The binder covers a patch of strands and loops on a YhcH/YjgK/YiaL family protein from Aquimarina, where leucine and aromatic side chains lie among charged ones. The binder is a nanobody, numbered sequentially along its chain. All structures and binding effects here are model predictions, and experiments might show otherwise.

Target: MIIDTLDNANFYKTLSANIETAINYLKSTDLQSLELGKHEIDGNKVFALLLNYETQNEFKDKWEAHRKYLDIHYIIEGNERIAVANILDMNPITEYEKNEDFQLFKGKGAKLYLRKNDFIILGPNDVHQPGICFDDAVSEVRKIVIKAMI

Starting nanobody: QVQLVESGGGSVQAGGSLRLSCAASGKTFRIYVMGWFRQAPGKEREGVAALRRLTGYTYYADSVKGRFTVSLDNAKNTVYLQMNSLKPEDTALYYCAARSNPFGGILGPEDYNYWGQGTQVTVSA

Predicted complex (target, then binder):
């Protein structure tokens, strides 16, 4: 797991070619004018999901992890908490679903704050629950999630 | 701020087919999951099929796998449930549901914040 601001993102480009592609996209794209939905960046290797959603209260049993893709979450507008834990400390609820690249977990973890211009990189061992509100107050978040193939 | 309207219910003989439709209106850009639930008399509401809008991934209850197909027409904001090889135990009130949160699981009714009125499906022996 890596949490940082976009200004520092160049330090992480050497992690993989697909992460470098993702960081270059974040830095070179007018994210404010980008349409909601899926955007292809490099075929199925790197793609983006532009999201606009409301934050919600944390659930104990709605944590997720992925095996095929890394998640890069970048906050364009708004604020949220993201809960994160190591997969070794989490209890799987479902089997891994290969077609969705998805598995559900229950457990506890650290709550991290994501504000405008913050990003988080989540690997296969980073079980997470994004979109958690502050002080039980629902708010709007505009976020891009870049999926980078491992 | 999202409205869901189901259609296509009715009566059919066992082995027959029906196609349900659910049209979404209002702030549909906030919908990330669309799904179908059903409730038979005296039973709890159960998840039948669902679809993640942005990726197209589908999920099915074990009792309907291979018989039912969920699909989405994004241009019309309409989700469909094609029900083939219908059995008497498929008799239920079928609800369309939608979720404005892109994260988490897909077949729990507690995860959905928009619901239609339901459409009756009756399968006779």
């Amino acid at each position: 797991m890596i949490i940082d601001t976009l200004d520092n993102a160049n330090f992480y480009k050497t992690l993989s070619a697909n992460i470098e592609t993702a960081i270059n996209y974040l830095k070179s794209t007018d994210l404010q004018s980008l349409e909601l939905g899926k955007h292809e960046i490099d075929g199925n290797k790197v793609f983006a999901l532009l999201l606009n959603y409301e934050t919600q209260n944390e659930f104990k049993d709605k944590w997720e992890a992925h095996r095929k893709y890394l998640d890069i979450h970048y906050i364009i507008e708004g604020n949220e908490r993201i809960a994160v834990a190591n997969i070794l400390d989490m209890n799987p609820i479902t089997e891994y679903e290969k077609n969705e690249d998805f598995q559900l977990f229950k457990g506890k973890g650290a709550k991290l704050y994501l504000r405008k211009n913050d990003f988080i990189i989540l690997g296969p061992n980073d079980v997470h629950q994004p979109g958690i509100c502050f002080d039980d107050a629902v708010s709007e978040v505009r976020k891009i999630v870049i999926k980078a193939m491992i | 701020q999202v409205q869901l309207v189901e259609s296509g219910g009715g009566s059919v003989q066992a082995g027959g087919s029906l196609r349900l439709s659910c049209a979404a209106s209002g702030k549909t850009f906030r919908i990330y999951v669309m799904g179908w639930f059903r409730q038979a008399p005296g039973k709890e509401r159960e998840g039948v099929a669902a679809l993640r809008r942005l990726t197209g991934y589908t999920y099915y209850a074990d009792s309907v796998k291979g018989r039912f197909t969920v699909s989405l027409d994004n241009a019309k904001n309409t989700v469909y449930l094609q029900m083939n090889s219908l059995k008497p135990e498929d008799t239920a009130l079928y609800y369309c549901a939608a979720r404005s949160n892109p994260f988490g699981g897909i077949l729990g009714p507690e995860d959905y914040n928009y619901w239609g009125q339901g459409t009756q499906v009756t399968v006779s022996a």

Each trial mutates the nanobody and is compared with the incumbent, the best design so far.

Trial 1 makes Asn101Tyr+Gly105Phe in CDR3. Asn101 hydrogen-bonds to target Gln56, while Gly105 only grazes target Phe102 and Leu104. Predicted affinity rises, and both mutations enter the incumbent. Tyr101 rests against target Gln56 and hydrogen-bonds to the Pro130 backbone, while Phe105 covers the pair that glycine grazed. Either ring may help by burying more surface.

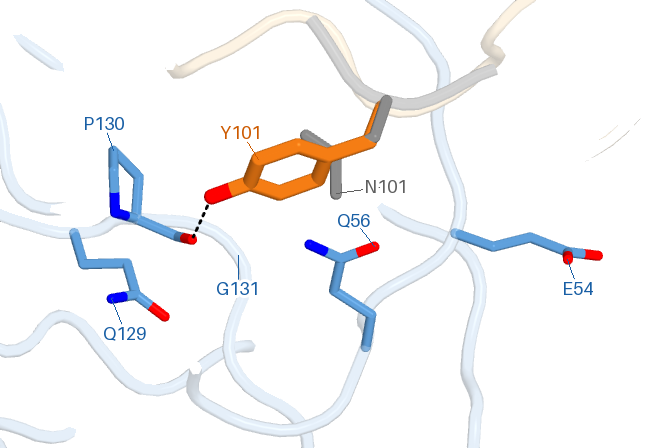
Asn101Tyr near target Gln56 and Pro130, with the old side chain gray, the new one orange and target residues blue. The close-ups each come from a single predicted structure, whose polar contacts are dashed; the discussion ignores those that don't recur across predictions.

Trial 2, Tyr101Asn+Phe103Leu, reverts position 101 and changes a ring lying against target Leu51, Tyr53, His73, Pro130 and Val145. Predicted affinity falls sharply. Asn101 hydrogen-bonds to target Gln56 and the Glu54 backbone, but Leu103 keeps only target Tyr53 and Pro130, probably underfilling this largely nonpolar pocket.

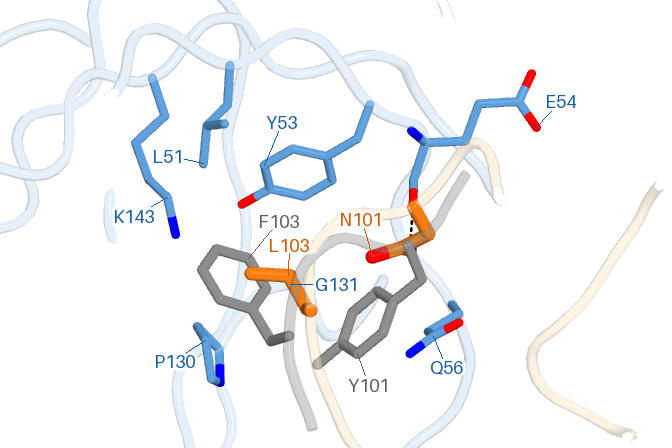
Tyr101Asn+Phe103Leu with target Tyr53, Gln56 and Pro130.

In trial 3, Thr55Phe+Gly104Leu, the threonine touches target Leu49 and the glycine backbone hydrogen-bonds to target Glu64. The predicted effect is neutral, so the incumbent stays. Phe55 still meets target Leu49, and the new leucine trades the hydrogen bond for packing on target Phe59, Lys62, Trp63 and Glu64. Gains and losses may cancel.

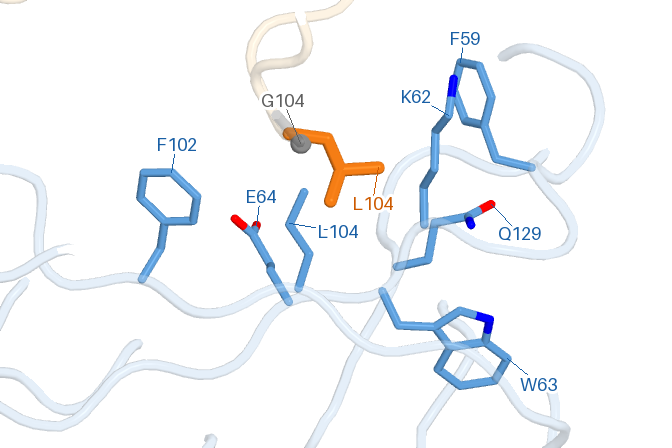
Gly104Leu with target Phe59, Lys62, Trp63 and Glu64.

Trial 4 tests Leu54Asp+Glu110Asp. Leu54 in CDR2 sits on target Gly37 and Leu49, and Glu110 forms a salt bridge with target Lys62. The calculation strongly disfavors the pair. Asp110 keeps the bridge, but Asp54 hardly reaches the target, suggesting that a short, charged group suits this nonpolar spot poorly.

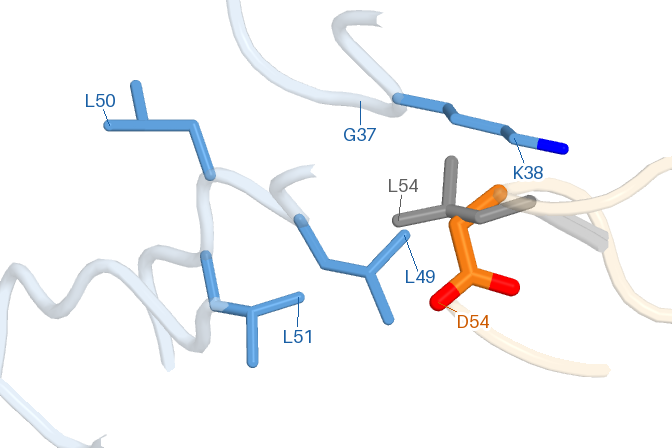
Leu54Asp with target Gly37, Lys38 and Leu49.

Trial 5 is Arg30Lys+Pro102Ser. Arg30 in CDR1 pairs with target Glu140, and Pro102 lies against target Leu51 and Tyr53. Predicted affinity drops steeply. The model cannot place this nanobody reliably, so contacts offer no explanation. Lysine preserves the charge, whereas serine gives up proline's rigidity and nonpolar ring, making it the likelier cause.

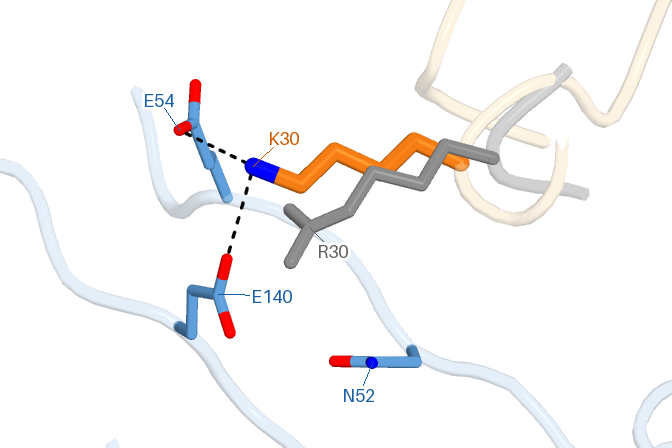
Arg30Lys with target Asn52, Glu54 and Glu140.

Trial 6 introduces Tyr32Thr+Phe105Leu. Tyr32 contacts target Leu51 and Asn52, hydrogen-bonding to the latter's backbone, and Phe105 covers target Phe102 and Leu104. The predicted effect is negative. Leu105 retains those partners, but Thr32 merely brushes target Asn52, apparently too short to replace tyrosine.

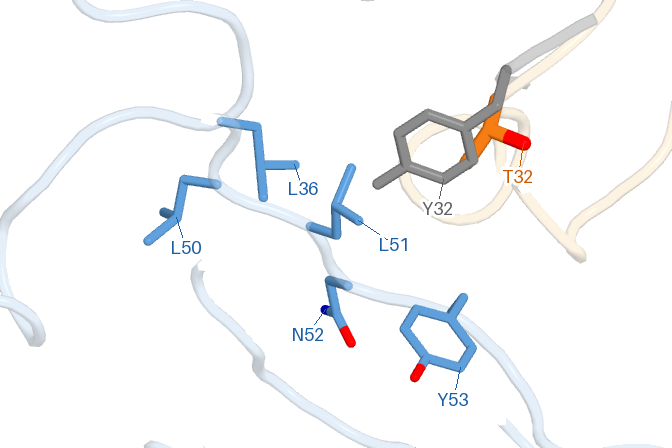
Tyr32Thr with target Leu51 and Asn52.

Trial 7, Arg30Tyr+Phe105Leu, repeats that substitution at 105 and changes the arginine paired with target Glu140. Predicted affinity falls. Tyr30 hydrogen-bonds to target Asn52 but cannot form a salt bridge. As in trial 6, Thr55 loses target Leu49 and Phe103 loses target Val145, so the shared Leu105 may contribute.

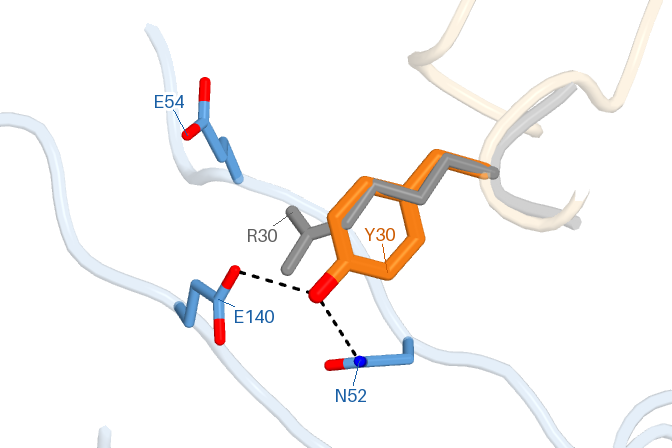
Arg30Tyr with target Asn52 and Glu140.

Trial 8 combines Tyr57His+Phe103Ile. Tyr57 leans on target Glu100, and Phe103 occupies the pocket around target Tyr53. The predicted effect is strongly negative. No dependable binding arrangement emerges, leaving the cause uncertain, though branched isoleucine may be a poor substitute for a broad, flat ring.

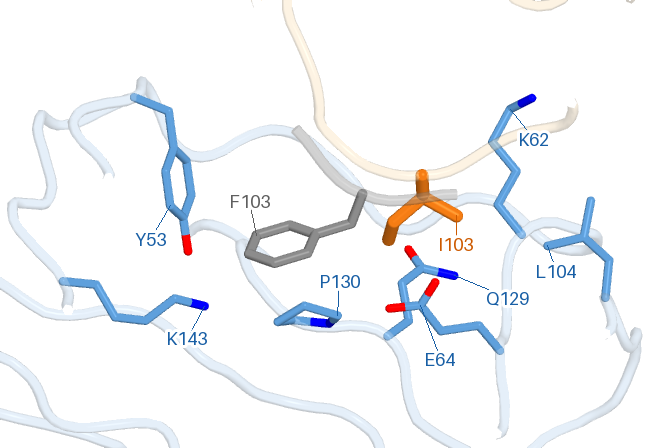
Phe103Ile with target Tyr53, Pro130 and Lys143.

Trial 9 makes Arg30Lys+Tyr101Phe. Arg30 bridges to target Glu140, while Tyr101 touches target Gln56 and hydrogen-bonds to the Pro130 backbone. The calculation favors this design, which becomes the incumbent. Lys30 keeps the salt bridge, and Phe101 nestles against target Tyr53, Gln56 and Gly131, suggesting that the ring matters more than the hydroxyl. Lysine's acceptance here also points toward Pro102Ser as the problem in trial 5.

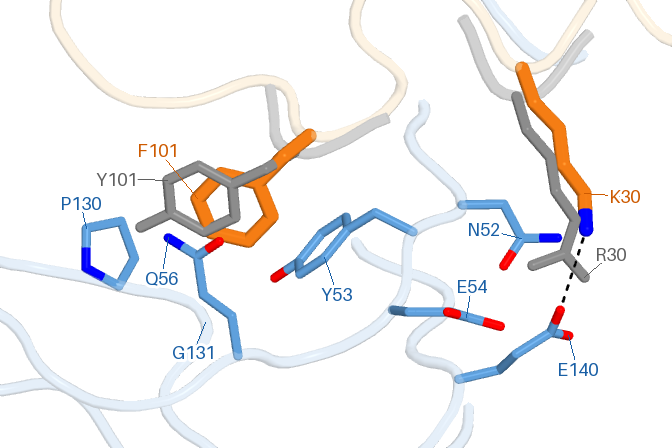
Arg30Lys+Tyr101Phe with target Tyr53, Gln56, Gly131 and Glu140.

Trial 10, Tyr32Leu+Tyr57Trp, replaces one tyrosine touching target Leu51 and the Asn52 backbone, and another lying along target Asn99 and Glu100. Predicted affinity falls a long way. Leu32 loses the hydrogen bond and scarcely meets target Leu51, while Trp57 contacts target Phe47 instead of its former partners. Either disruption could be responsible.

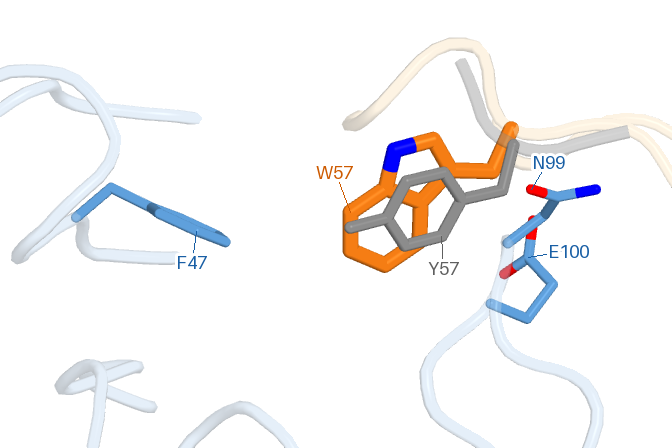
Tyr57Trp with target Phe47, Asn99 and Glu100.

Trial 11 tries Phe103Met+Asp111Tyr, changing the pocket ring and an aspartate paired with target Lys62. The pair is heavily disfavored by the calculation. Met103 holds only target Tyr53 and Pro130, as leucine did, and Tyr111 exchanges the salt bridge for packing on target Phe59 and Lys62. An underfilled pocket is again plausible, although the lost charge may matter too.

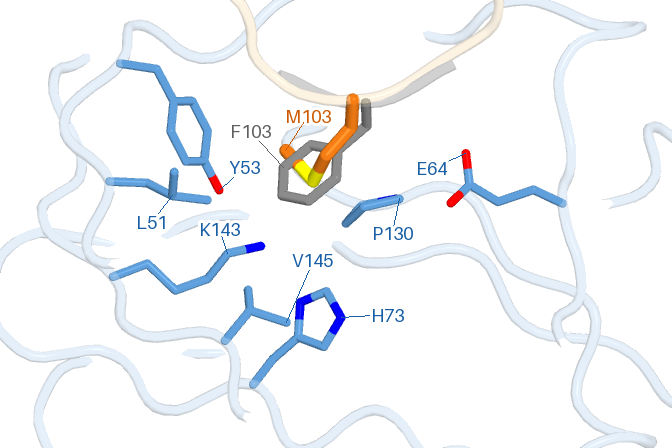
Phe103Met with target Leu51, Tyr53, His73, Pro130 and Val145.

In trial 12, Ser100Arg+Leu107Thr, the serine only skims target Tyr53 and the leucine has no lasting target contact. Predicted affinity is essentially unchanged, and neither mutation is kept. Arg100 gains a salt bridge to target Glu54, perhaps offset by the cost of stripping water from the charges. Thr107 likewise lacks a steady partner.

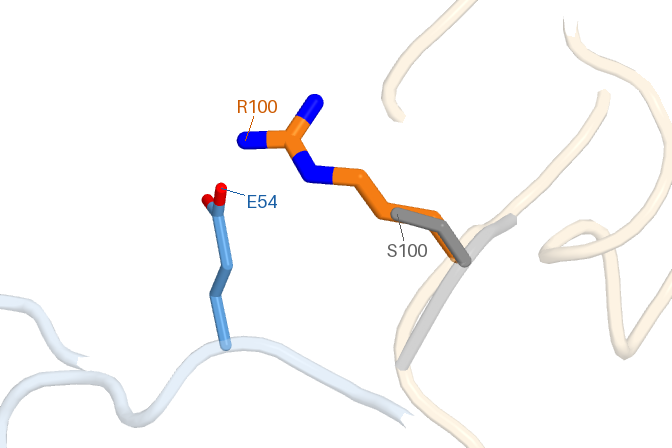
Ser100Arg with target Glu54.

Trial 13, Phe105Gly+Leu107Thr, removes the ring on target Phe102 and Leu104 and again changes the partnerless Leu107. The predicted effect is positive, giving a new incumbent with both mutations. Gly105 makes little contact, the Glu110 backbone gains a hydrogen bond to target Lys62, and Asp111 lets go of that lysine. These contacts do not clearly explain the gain, though glycine may let the loop settle more comfortably.

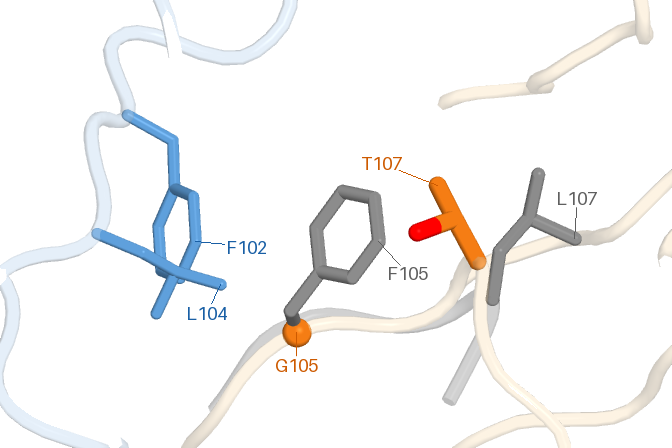
Phe105Gly+Leu107Thr with target Phe102 and Leu104.

Trial 14 tests Gly104Leu+Ile106Pro. The Gly104 backbone bonds to target Glu64, and Ile106 lightly touches target Glu100. Predicted affinity declines sharply. The leucine keeps that bond and adds packing on target Phe59 and Lys62, and Pro106 remains peripheral, but Phe103 loses target Val145. Since Gly104Leu was tolerated in trial 3, proline may be straining the loop, alone or together with the leucine.

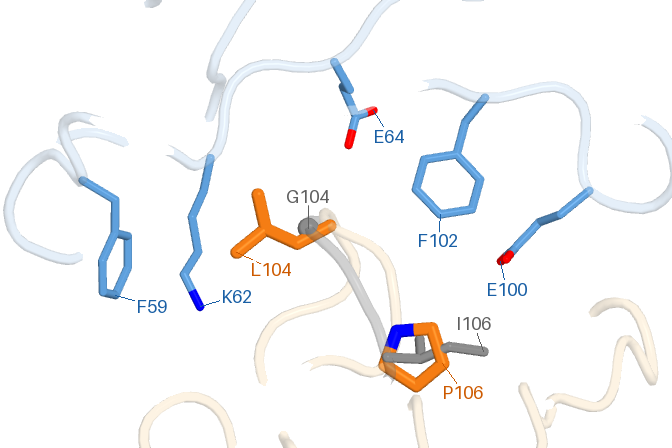
Gly104Leu+Ile106Pro with target Phe59, Lys62, Glu64 and Glu100.

Trial 15 is Leu54Phe+Pro102Asn. Leu54 rests on target Gly37 and Leu49, and Pro102 on target Leu51 and Tyr53. The calculation weighs heavily against it. The nanobody shifts, Phe54 moves onto target Leu36 and Gly37, Asn102 loses proline's packing, and Lys30 swaps target Glu140 for Glu54. A polar replacement for proline is again suspect, though the bulkier Phe54 could also displace the binder.

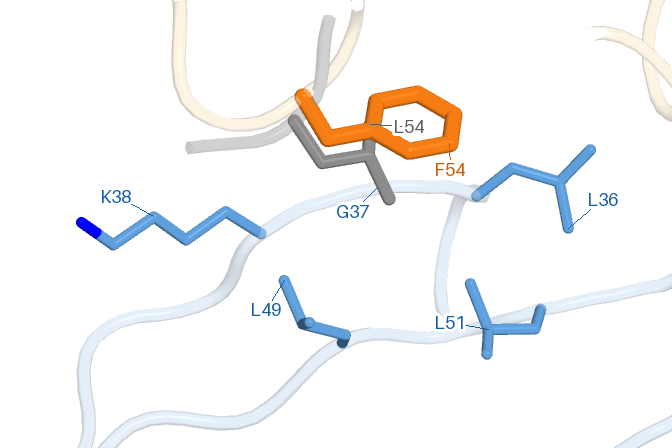
Leu54Phe with target Leu36, Gly37 and Leu49.

Trial 16 makes Leu54Val+Glu110Asp, shortening the leucine on target Gly37 and Leu49 and the glutamate whose backbone bonds to target Lys62. Predicted affinity holds level, and the incumbent stays. Val54 keeps leucine's partners and adds target Lys38, while Asp110 retains the backbone bond but approaches the like-charged target Asp61. Tolerance of Asp110 here suggests that Asp54 drove the loss in trial 4.

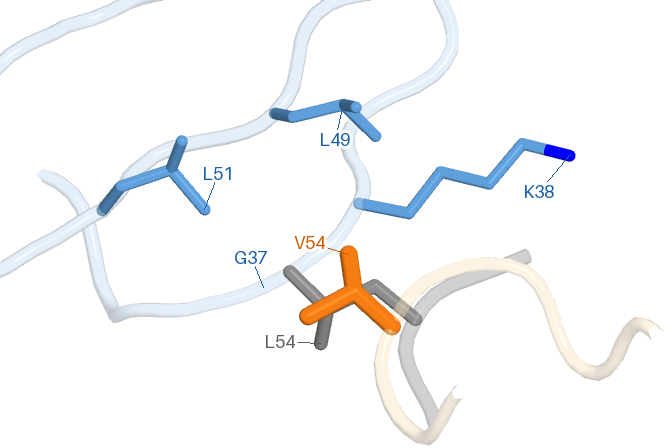
Leu54Val with target Gly37, Lys38 and Leu49.

The best design is the incumbent from trial 13, with predicted affinity far above the start and a confidently modelled interface. It carries Arg30Lys+Asn101Phe+Leu107Thr, with position 105 back to glycine.

Final nanobody: QVQLVESGGGSVQAGGSLRLSCAASGKTFKIYVMGWFRQAPGKEREGVAALRRLTGYTYYADSVKGRFTVSLDNAKNTVYLQMNSLKPEDTALYYCAARSFPFGGITGPEDYNYWGQGTQVTVSA

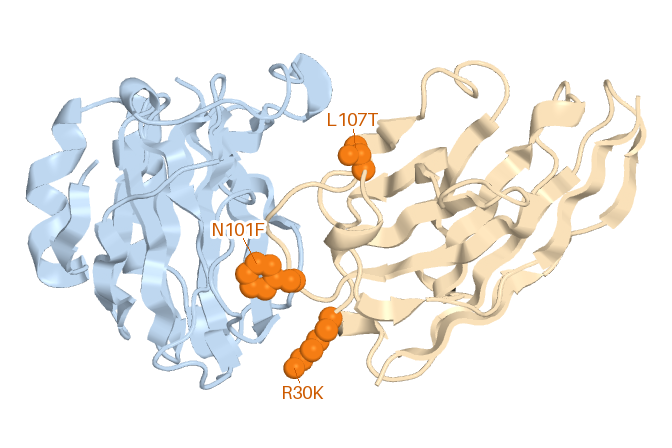
The final complex, with the target pale blue, the binder pale orange and side chains that differ from the start as orange spheres.

The predictions favor a nonpolar CDR3 core: Phe101 against target Tyr53, Gln56 and Gly131, Pro102 on target Leu51 and Tyr53, and Phe103 reaching target His73, Pro130 and Val145. Around it, they favor a positive side chain at binder position 30 for target Glu140, Tyr32 by target Leu51 and Asn52, leucine or valine at 54 over target Leu49, and Tyr57 along target Glu100, which also pairs with the binder's unmutated Arg52. Binder positions 104 and 110 supply backbone hydrogen bonds to target Glu64 and Lys62, and position 105 needs no side chain.

Because every trial changes two residues, the cautions are inferences. The predictions argue against nonaromatic residues at binder position 103, polar ones at 102, aspartate at 54, proline at 106 and replacing the tyrosines at 32 or 57. Extra bulk or an added salt bridge at the rim does not reliably raise predicted affinity.